The target is a ubiquitin-like domain-containing protein from Rhamnella rubrinervis, and the binder is an antibody Fv. Every structure and change in binding described here is computed, and none has been confirmed by measurement.

Target sequence: MEVPGPASFLQEKQKIKEIANVEEDRNPVLQPRDPKVSIVAKSSNREDEPINVRETQSAAHLRNKISRRWGIFPPSKITLTRLFHAMEDDHLLSDYYVCEGAEVNVVVHVSPR

Starting design: VH: QVQLVQSGAEVKKPGSSVKVSCKASGGTSSTLTISWVRQAPGQGLEWMGWILLIGGYANYAQKFQGRVIITADESSNTAYMELNSLKSEDTAVYYCAKYPFPSPTGRPLSSSYAIDIWGQGTMVTVSS VL: DIVLTQTPLSLPVSLGDQASISCRSSQSLVFSNGDNLLHWYLQKPGQSPKLLIYKASNRYSGVPDRFSGSGSGTDFTLKISRVEAEDLGVYFCSQIVDESSVTFGAGTKLELK

The two are predicted to dock like this:
């Protein structure tokens, strides 16, 4: 059974291992497809909103997507945070432990950054 | 490397409030997050909450919800922690602390989910 | 809240001894990518805590190689191969996988016999 860490709804991948533990990233199953995951966008004045992303997309991609969905322009009025970190545009969502069920805080500024 | 410098020690009466400052220097920036952690004499560490300096977005530990206000002044890279309705059991050293910045050029993300730099601490004594 | 239980609470040693400190978590700290988000700090008398080991087994910059961390899931160990006088103080484990609840172990005081 998948036992997620405290990042809540996170599915601990059913890990194959044990005998063949000597083998590694050579395993073809470890060339993951780039599946869509549903994250939860949280804000102080909106209901939580599920958003589909791929973990290999950039933080900029997610910020732009939220900008369009919430009608907040320019996108630089938005800062995203995940697990105590402001997300930087040129980093992947996976760099911030974004996964199925991850909560991402959406901070909307009065003025563009 | 970032340094966190806190305001000086304070002696307070029960029922009053205290506001401790934490100035970040020697690095970036508007993307910094600051946690507040306290330690009563001879006791362990107790997390109080955190803030994103840009925009002042703060979250609080449930124990302190309603008594603590964490704010920020982005222009001076300073975070503040205000604790209201002080009691003698609030006597503690109050620390601010930060997570590593994501590096524009490489690795530090591997350590970015641990607090790496702590302020020097601010002793707050609550006594009648 | 995730409870971190450290044992022992007091560890008297002679200089040159090997020391071993345990931290047990009430919930798994393994993230889906295999990372264990459990960290170790040393607080010397009169000082702020300092990071020693992050993500269970990684030494922070400047930490001597006599410090090592191990463990996964719920059971973690910090070892000091040869205790030196500068190693005396209180050791804390900490988890930071849920930004709404950060917890620390109660601490283990490493002290001279």
């Amino acid at each position: 059974m998948e036992v997620p860490g405290p990042a809540s709804f996170l599915q601990e991948k059913q890990k194959i291992k044990e005998i063949a533990n000597v083998e590694e990233d050579r395993n073809p199953v470890l060339q993951p497809r780039d599946p869509k995951v549903s994250i939860v966008a949280k804000s102080s004045n909106r209901e939580d909103e599920p958003i589909n992303v791929r973990e290999t997309q950039s933080a900029a991609h997610l910020r732009n997507k939220i900008s369009r969905r919430w009608g907040i322009f320019p996108p630089s009025k938005i800062t995203l945070t995940r697990l105590f970190h402001a997300m930087e545009d040129d980093h992947l969502l996976s760099d911030y432990y974004v996964c199925e069920g991850a909560e991402v805080n959406v901070v909307v500024h009065v003025s563009p950054r | 490397q970032v340094q966190l410098v806190q305001s000086g020690a304070e002696v307070k009466k029960p029922g009053s409030s205290v506001k401790v400052s934490c100035k970040a220097s020697g690095g970036t920036s508007s993307t910094l997050t600051i946690s507040w952690v306290r330690q009563a004499p001879g006791q362990g560490l107790e997390w109080m909450g955190w803030i994103l300096l840009i925009g002042g977005y703060a979250n609080y530990a449930q124990k302190f919800q309603g008594r603590v206000i964490i704010t920020a002044d982005e222009s001076s890279n300073t975070a503040y922690m205000e604790l209201n309705s002080l009691k003698s059991e609030d006597t503690a050293v109050y620390y601010c602390a930060k997570y590593p910045f994501p590096s524009p050029t490489g690795r530090p993300l591997s350590s970015s989910y641990a607090i790496d730099i702590w302020g020097q601490g601010t002793m707050v004594t609550v006594s009648s | 809240d995730i409870v971190l239980t450290q044992t022992p609470l007091s560890l008297p040693v002679s200089l040159g001894d090997q020391a071993s400190i345990s931290c047990r978590s009430s919930q798994s700290l393994v993230f889906s990518n295999g990372d264990n988000l459990l960290h170790w700090y040393l607080q010397k008398p009169g000082q702020s805590p300092k990071l020693l080991i992050y993500k269970a087994s990684n030494r922070y910059s400047g930490v001597p190689d006599r410090f090592s961390g191990s463990g996964s899931g719920t059971d973690f160990t910090l070892k000091i191969s040869r205790v030196e006088a500068e190693d005396l103080g209180v050791y804390f484990c900490s988890q930071i996988v849920d930004e709404s609840s950060v917890t620390f172990g109660a601490g283990t005081k490493l002290e001279l016999k």

Residues are numbered sequentially along each chain, not by an antibody scheme. The starting design surrounds target Phe84 with heavy-chain Thr33, Trp47, Trp50 and Tyr99 and light-chain Ile96, Glu99 and Val102. On one side, light-chain CDR-L1 and heavy-chain Tyr113 meet target Tyr97. On the other, heavy-chain CDR-H2 lies against target Thr79, Asn105, Val107, His109 and Arg113.

The first trial, heavy-chain Ile54Leu with Gly55Leu, is expected to weaken the complex. In CDR-H2, Leu55 reaches target Thr79, Val107 and His109, but Leu54 gives up isoleucine's packing on target His109 and Arg113. The pose shifts and contacts with target His85 and Ala86 are lost, which may outweigh the new packing.

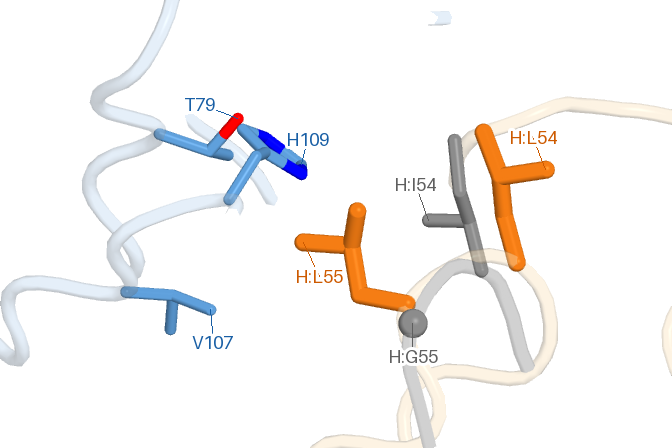
Heavy-chain Ile54Leu and Gly55Leu near target Thr79, Val107 and His109, with old side chains gray, new ones orange and target residues blue. The close-ups each come from a single predicted structure, whose polar contacts are dashed; the text counts only contacts that most of the models share.

For light-chain Glu99Asp, in CDR-L3, the binding outlook is likely positive. Aspartate stops packing on target Phe84 but keeps the hydrogen bonds to target Asn105 and the backbone of Leu83 and Phe84. A shorter side chain may make these bonds while giving up less flexibility. The mutation is carried forward.

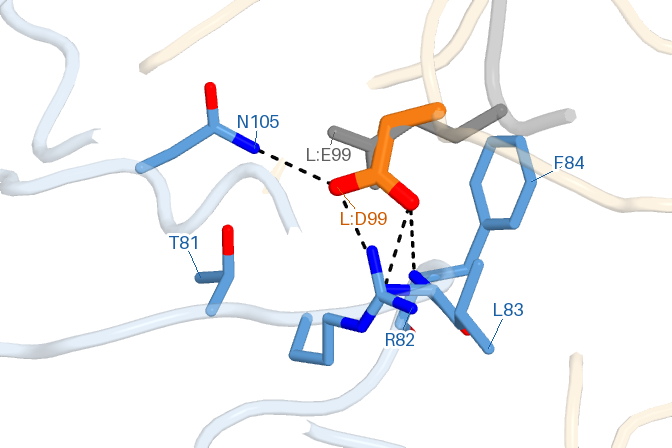
Light-chain Glu99Asp beside target Leu83, Phe84 and Asn105.

Heavy-chain Arg107Leu with light-chain Asp35Asn is predicted to be far weaker than the best design so far. In CDR-H3, Leu107 rests against target His91 and Asp95, where arginine only grazed His91. In CDR-L1, Asn35 keeps the hydrogen bond and packing with target Tyr97. These contacts do not explain the drop, though each mutation removes a charge.

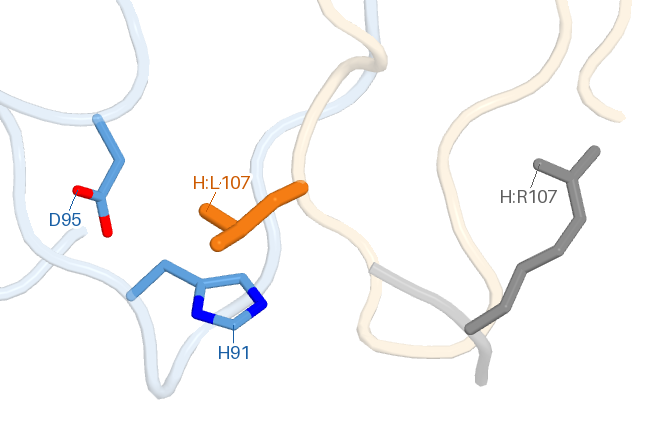
Heavy-chain Arg107Leu near target His91 and Asp95.

Heavy-chain Gly55Tyr with light-chain Asp35Leu likely fits the target less well. Tyr55 covers target Thr79, His109 and Arg113, but the pose moves and heavy-chain Tyr57 loses its hydrogen bond to target Asn105. Leu35 still touches target Tyr97 but cannot hydrogen-bond to it. Either mutation could be responsible.

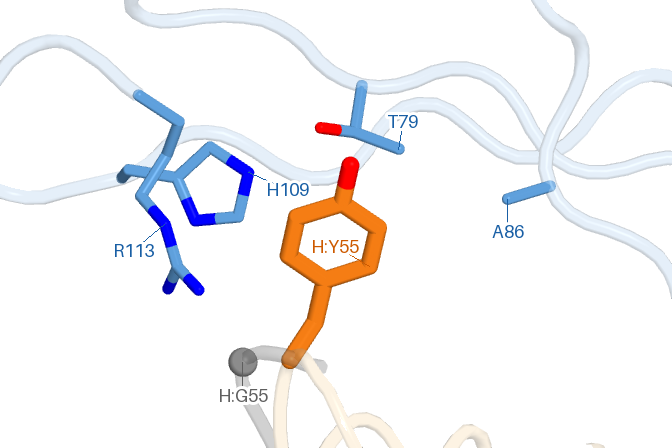
Heavy-chain Gly55Tyr among target Thr79, His109 and Arg113.

Heavy-chain Ile54Leu with Tyr99Thr weakens predicted binding. Leu54 keeps target His109 and Arg113 this time, and Thr99, in CDR-H3, keeps target Phe84 and His85. With the same partners the cause is unclear, although threonine offers much less surface than an aromatic ring.

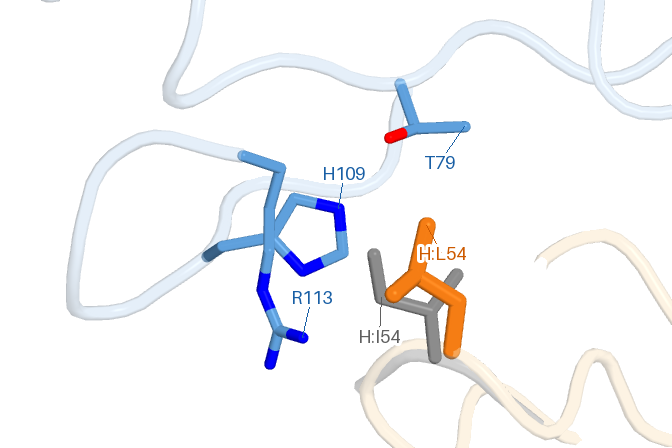
Heavy-chain Ile54Leu near target His109 and Arg113.

The variant with heavy-chain Ser103Pro and light-chain Asp98Ser is modelled as the stronger binder. In CDR-H3, the backbone at position 103 now hydrogen-bonds to target His91, and heavy-chain Thr105 reaches target Asp90, though light-chain Asp99 loses its bond to target Leu83. Ser98 removes a negative charge near target Glu103. Either loop stiffening or reduced repulsion could help, and both mutations are kept.

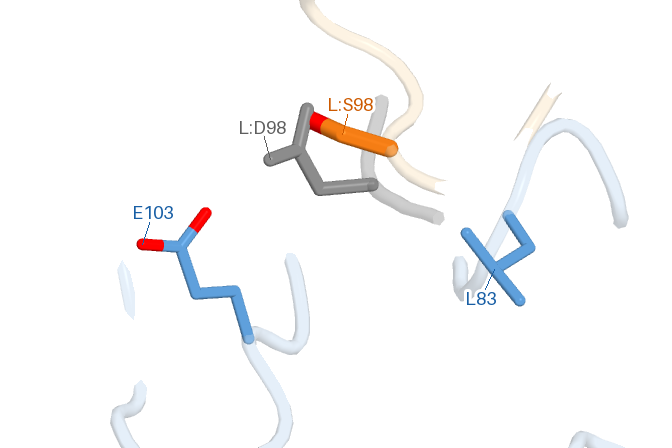
Light-chain Asp98Ser near target Leu83 and Glu103.

Heavy-chain Tyr113His with light-chain Phe31Met is expected to strengthen the complex. His113, in CDR-H3, retains target His85 but loses tyrosine's contacts with target Leu83, Asp95 and Tyr97. Met31, in CDR-L1, keeps target Tyr97 and releases Cys99. The pose shifts, and light-chain Asp99 regains its bond to target Leu83. Smaller side chains may let the binder settle better, and both go forward.

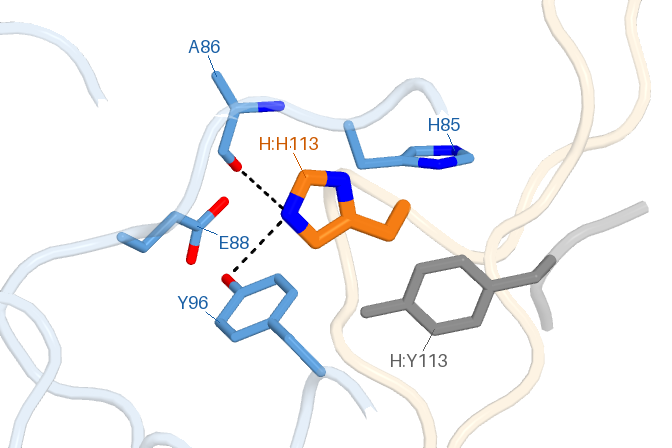
Heavy-chain Tyr113His near target His85, Ala86 and Glu88.

The outlook for heavy-chain Ile54Val with Tyr57Arg is likely negative. The shorter Val54 only skims target His109 and Arg113. Arg57 turns to target Ser44, abandoning tyrosine's hydrogen bond to target Asn105 and its packing on Asn105 and Val107. This loosening of CDR-H2 plausibly accounts for the loss.

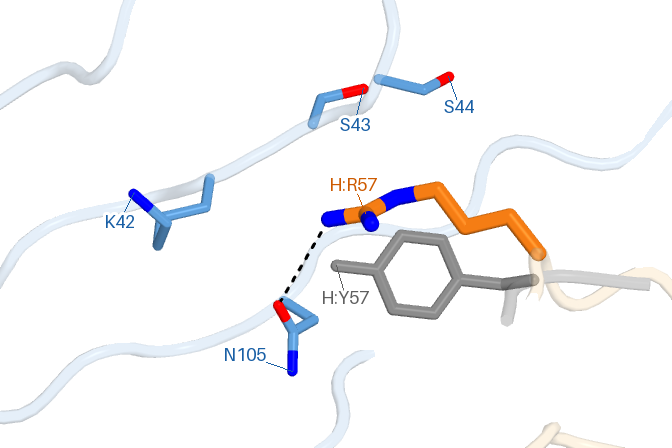
Heavy-chain Tyr57Arg near target Ser44 and Asn105.

Light-chain Met31Asp with Ser98Thr comes out far weaker in the prediction than the best design so far. Thr98, like serine, hardly meets the target. Asp31 largely leaves target Tyr97, as light-chain Asp35 and Leu37 stop packing on it in a shifted pose. A short, charged side chain probably covers this ring poorly, and new CDR-H3 contacts do not appear to compensate.

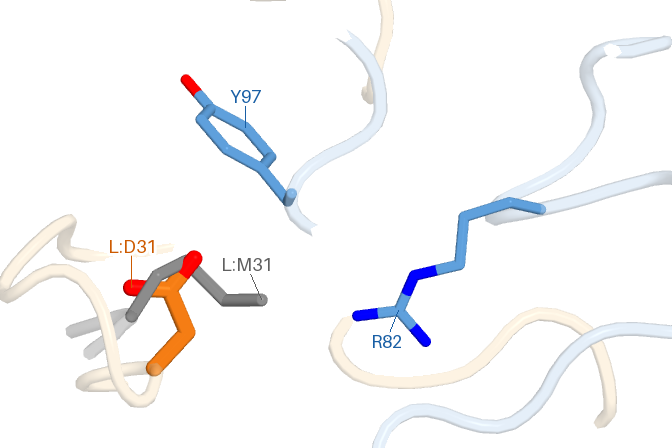
Light-chain Met31Asp near target Arg82 and Tyr97.

Heavy-chain Phe101Tyr with light-chain Ile96Val likely fits the target about equally well, and is not kept. Neither ring at position 101 in CDR-H3 makes steady contact. Val96 still lies against target Phe84, suggesting that a slightly smaller hydrophobic residue suffices there.

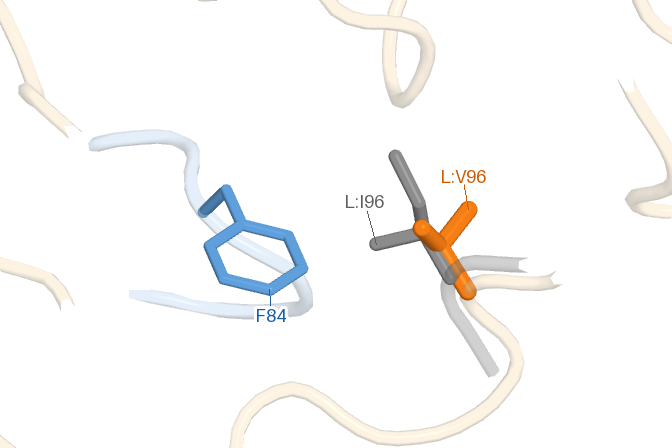
Light-chain Ile96Val against target Phe84.

Heavy-chain Gly55Asp with light-chain Ser98Met greatly weakens predicted binding. Met98 remains peripheral, while Asp55 touches target His109 and forms a salt bridge with target Arg113. Yet the pose shifts, and heavy-chain Thr31, Trp47 and Leu52 lose target Ala86, Phe84 and Thr79, respectively. Leucine, tyrosine and aspartate at heavy-chain position 55 all accompany a displaced pose, so glycine may suit it best, though none is tested alone.

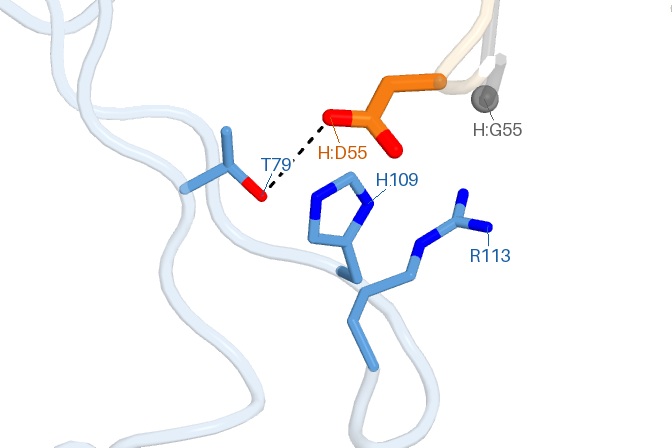
Heavy-chain Gly55Asp near target Thr79, His109 and Arg113.

The variant with heavy-chain Pro100Ser and Pro104Asp is modelled as neither stronger nor weaker, and is set aside. Ser100 brushes target His85 as proline did, and Asp104 loses faint contacts with target Asp95 and Tyr97. These CDR-H3 prolines seem to contribute little.

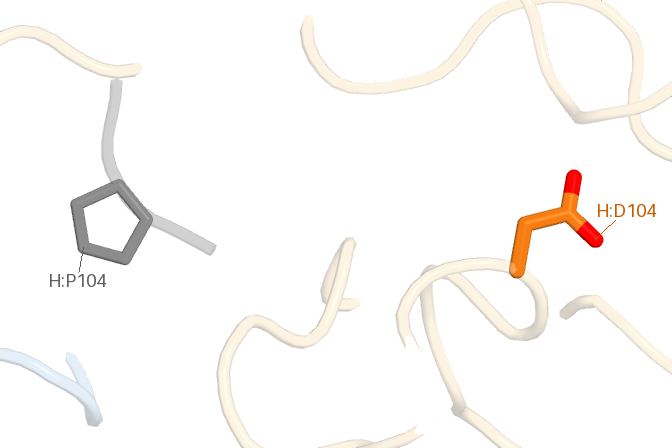
Heavy-chain Pro104Asp, with no target residue close enough to be drawn.

Heavy-chain Pro104Ala with Ser112Gln is expected to leave the complex about as stable as before. Ala104 settles against target Asp95 and Tyr97, and heavy-chain Ser110 gains a hydrogen bond to target Glu88, while Gln112 makes no lasting contact. The added contacts bring no evident benefit, and the pair is dropped.

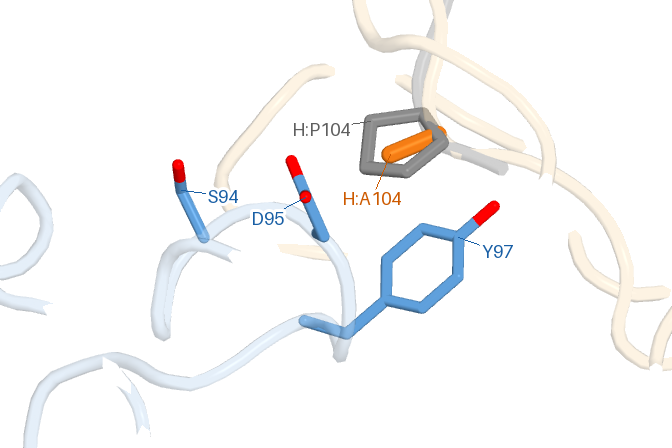
Heavy-chain Pro104Ala beside target Asp95 and Tyr97.

For heavy-chain Thr31Arg with Pro103Leu, the outlook is likely positive. In CDR-H1, Arg31 keeps threonine's packing on target Ala86 and adds a hydrogen bond to the target Met87 backbone and a salt bridge with target Glu88. Leu103 only grazes target His91. The long, positive side chain is the more plausible contributor, although it is not isolated. Both mutations are carried forward.

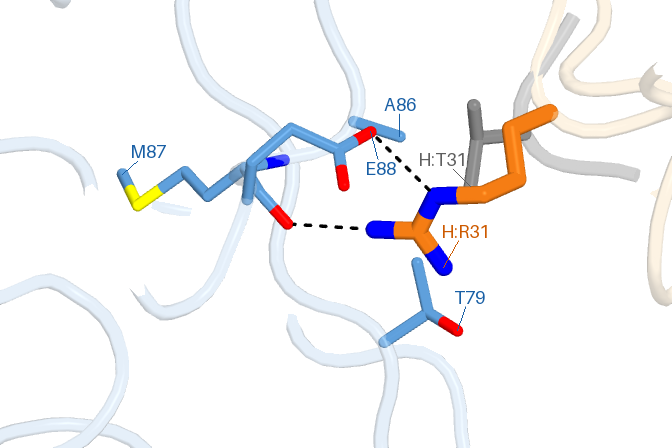
Heavy-chain Thr31Arg beside target Ala86, Met87 and Glu88.

Heavy-chain Leu52Phe with light-chain Asp99Gln is predicted to be far weaker than the best design so far. In CDR-H2, Phe52 keeps target Thr81 and trades Val107 for Thr79 and Ala86. Gln99 adds hydrogen bonds to the backbone of target Leu83 and Glu103. However, the pose moves and heavy-chain Trp47 loses target Phe84, so the larger residues may crowd the center of the interface.

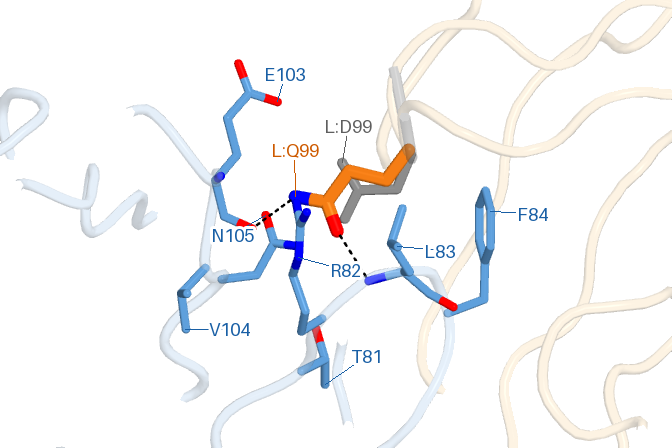
Light-chain Asp99Gln near target Leu83, Phe84, Glu103 and Asn105.

Heavy-chain Trp50Gly likely fits the target far worse. It removes the CDR-H2 indole ring that lay against target Phe84, and heavy-chain Tyr57 loses its hydrogen bond to target Asn105 and its packing on Val107. As a lone mutation, it shows the tryptophan's importance in the model, probably as both a pocket wall and a support for Tyr57.

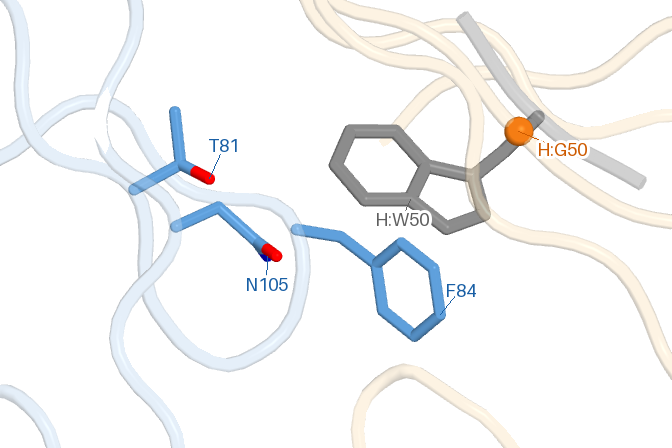
Heavy-chain Trp50Gly near target Thr81, Phe84 and Asn105.

Heavy-chain Leu103Pro with Ser112Asn leaves predicted binding about unchanged, and is not kept. Before and after, these positions make only glancing contact with target His91 and His85, respectively. That proline can return without evident cost hints that heavy-chain Arg31 supplied the earlier gain.

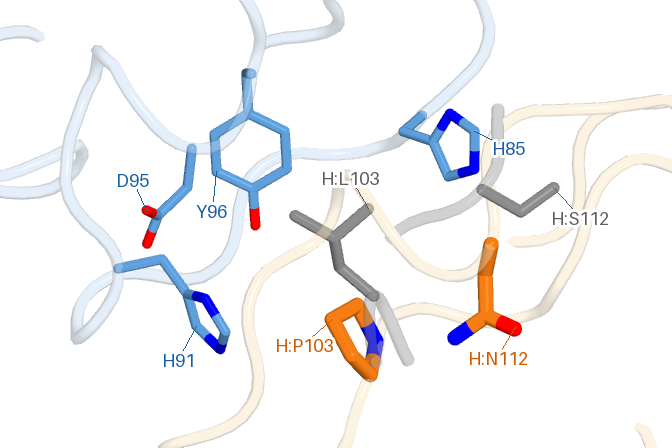
Heavy-chain Leu103Pro and Ser112Asn near target His85 and His91.

The best design overall carries heavy-chain Thr31Arg, Ser103Leu and Tyr113His, and light-chain Phe31Met, Asp98Ser and Glu99Asp. It is predicted to bind far better than the start, with a confidently modelled interface.

Final design: VH: QVQLVQSGAEVKKPGSSVKVSCKASGGTSSRLTISWVRQAPGQGLEWMGWILLIGGYANYAQKFQGRVIITADESSNTAYMELNSLKSEDTAVYYCAKYPFPLPTGRPLSSSHAIDIWGQGTMVTVSS VL: DIVLTQTPLSLPVSLGDQASISCRSSQSLVMSNGDNLLHWYLQKPGQSPKLLIYKASNRYSGVPDRFSGSGSGTDFTLKISRVEAEDLGVYFCSQIVSDSSVTFGAGTKLELK

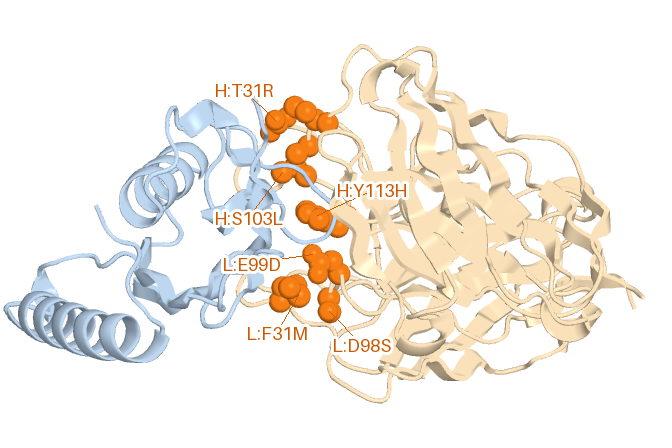
The whole final complex, with the target pale blue, the binder pale orange and side chains that differ from the start as orange spheres.

The predictions favor a binder that encloses target Phe84 in aromatic and aliphatic side chains, above all heavy-chain Trp50, with a short acidic residue at light-chain position 99 bonding to target Asn105. Around target Tyr97 and His85, they favor light-chain Met31, Asp35 and Leu37 with heavy-chain His113. They also favor heavy-chain Tyr57 against target Asn105 and Val107, Ile54 against target His109, and Arg31 reaching target Glu88, although most of these preferences come from paired mutations.

They disfavor emptying or crowding the pocket for target Phe84, replacing heavy-chain Gly55 with a larger residue, and putting aspartate at light-chain position 31. Heavy-chain positions 100, 101, 104 and 112 appear tolerant but offer little. Against this target, an added contact is not expected to be worth loosening the hold on Phe84 or Tyr97.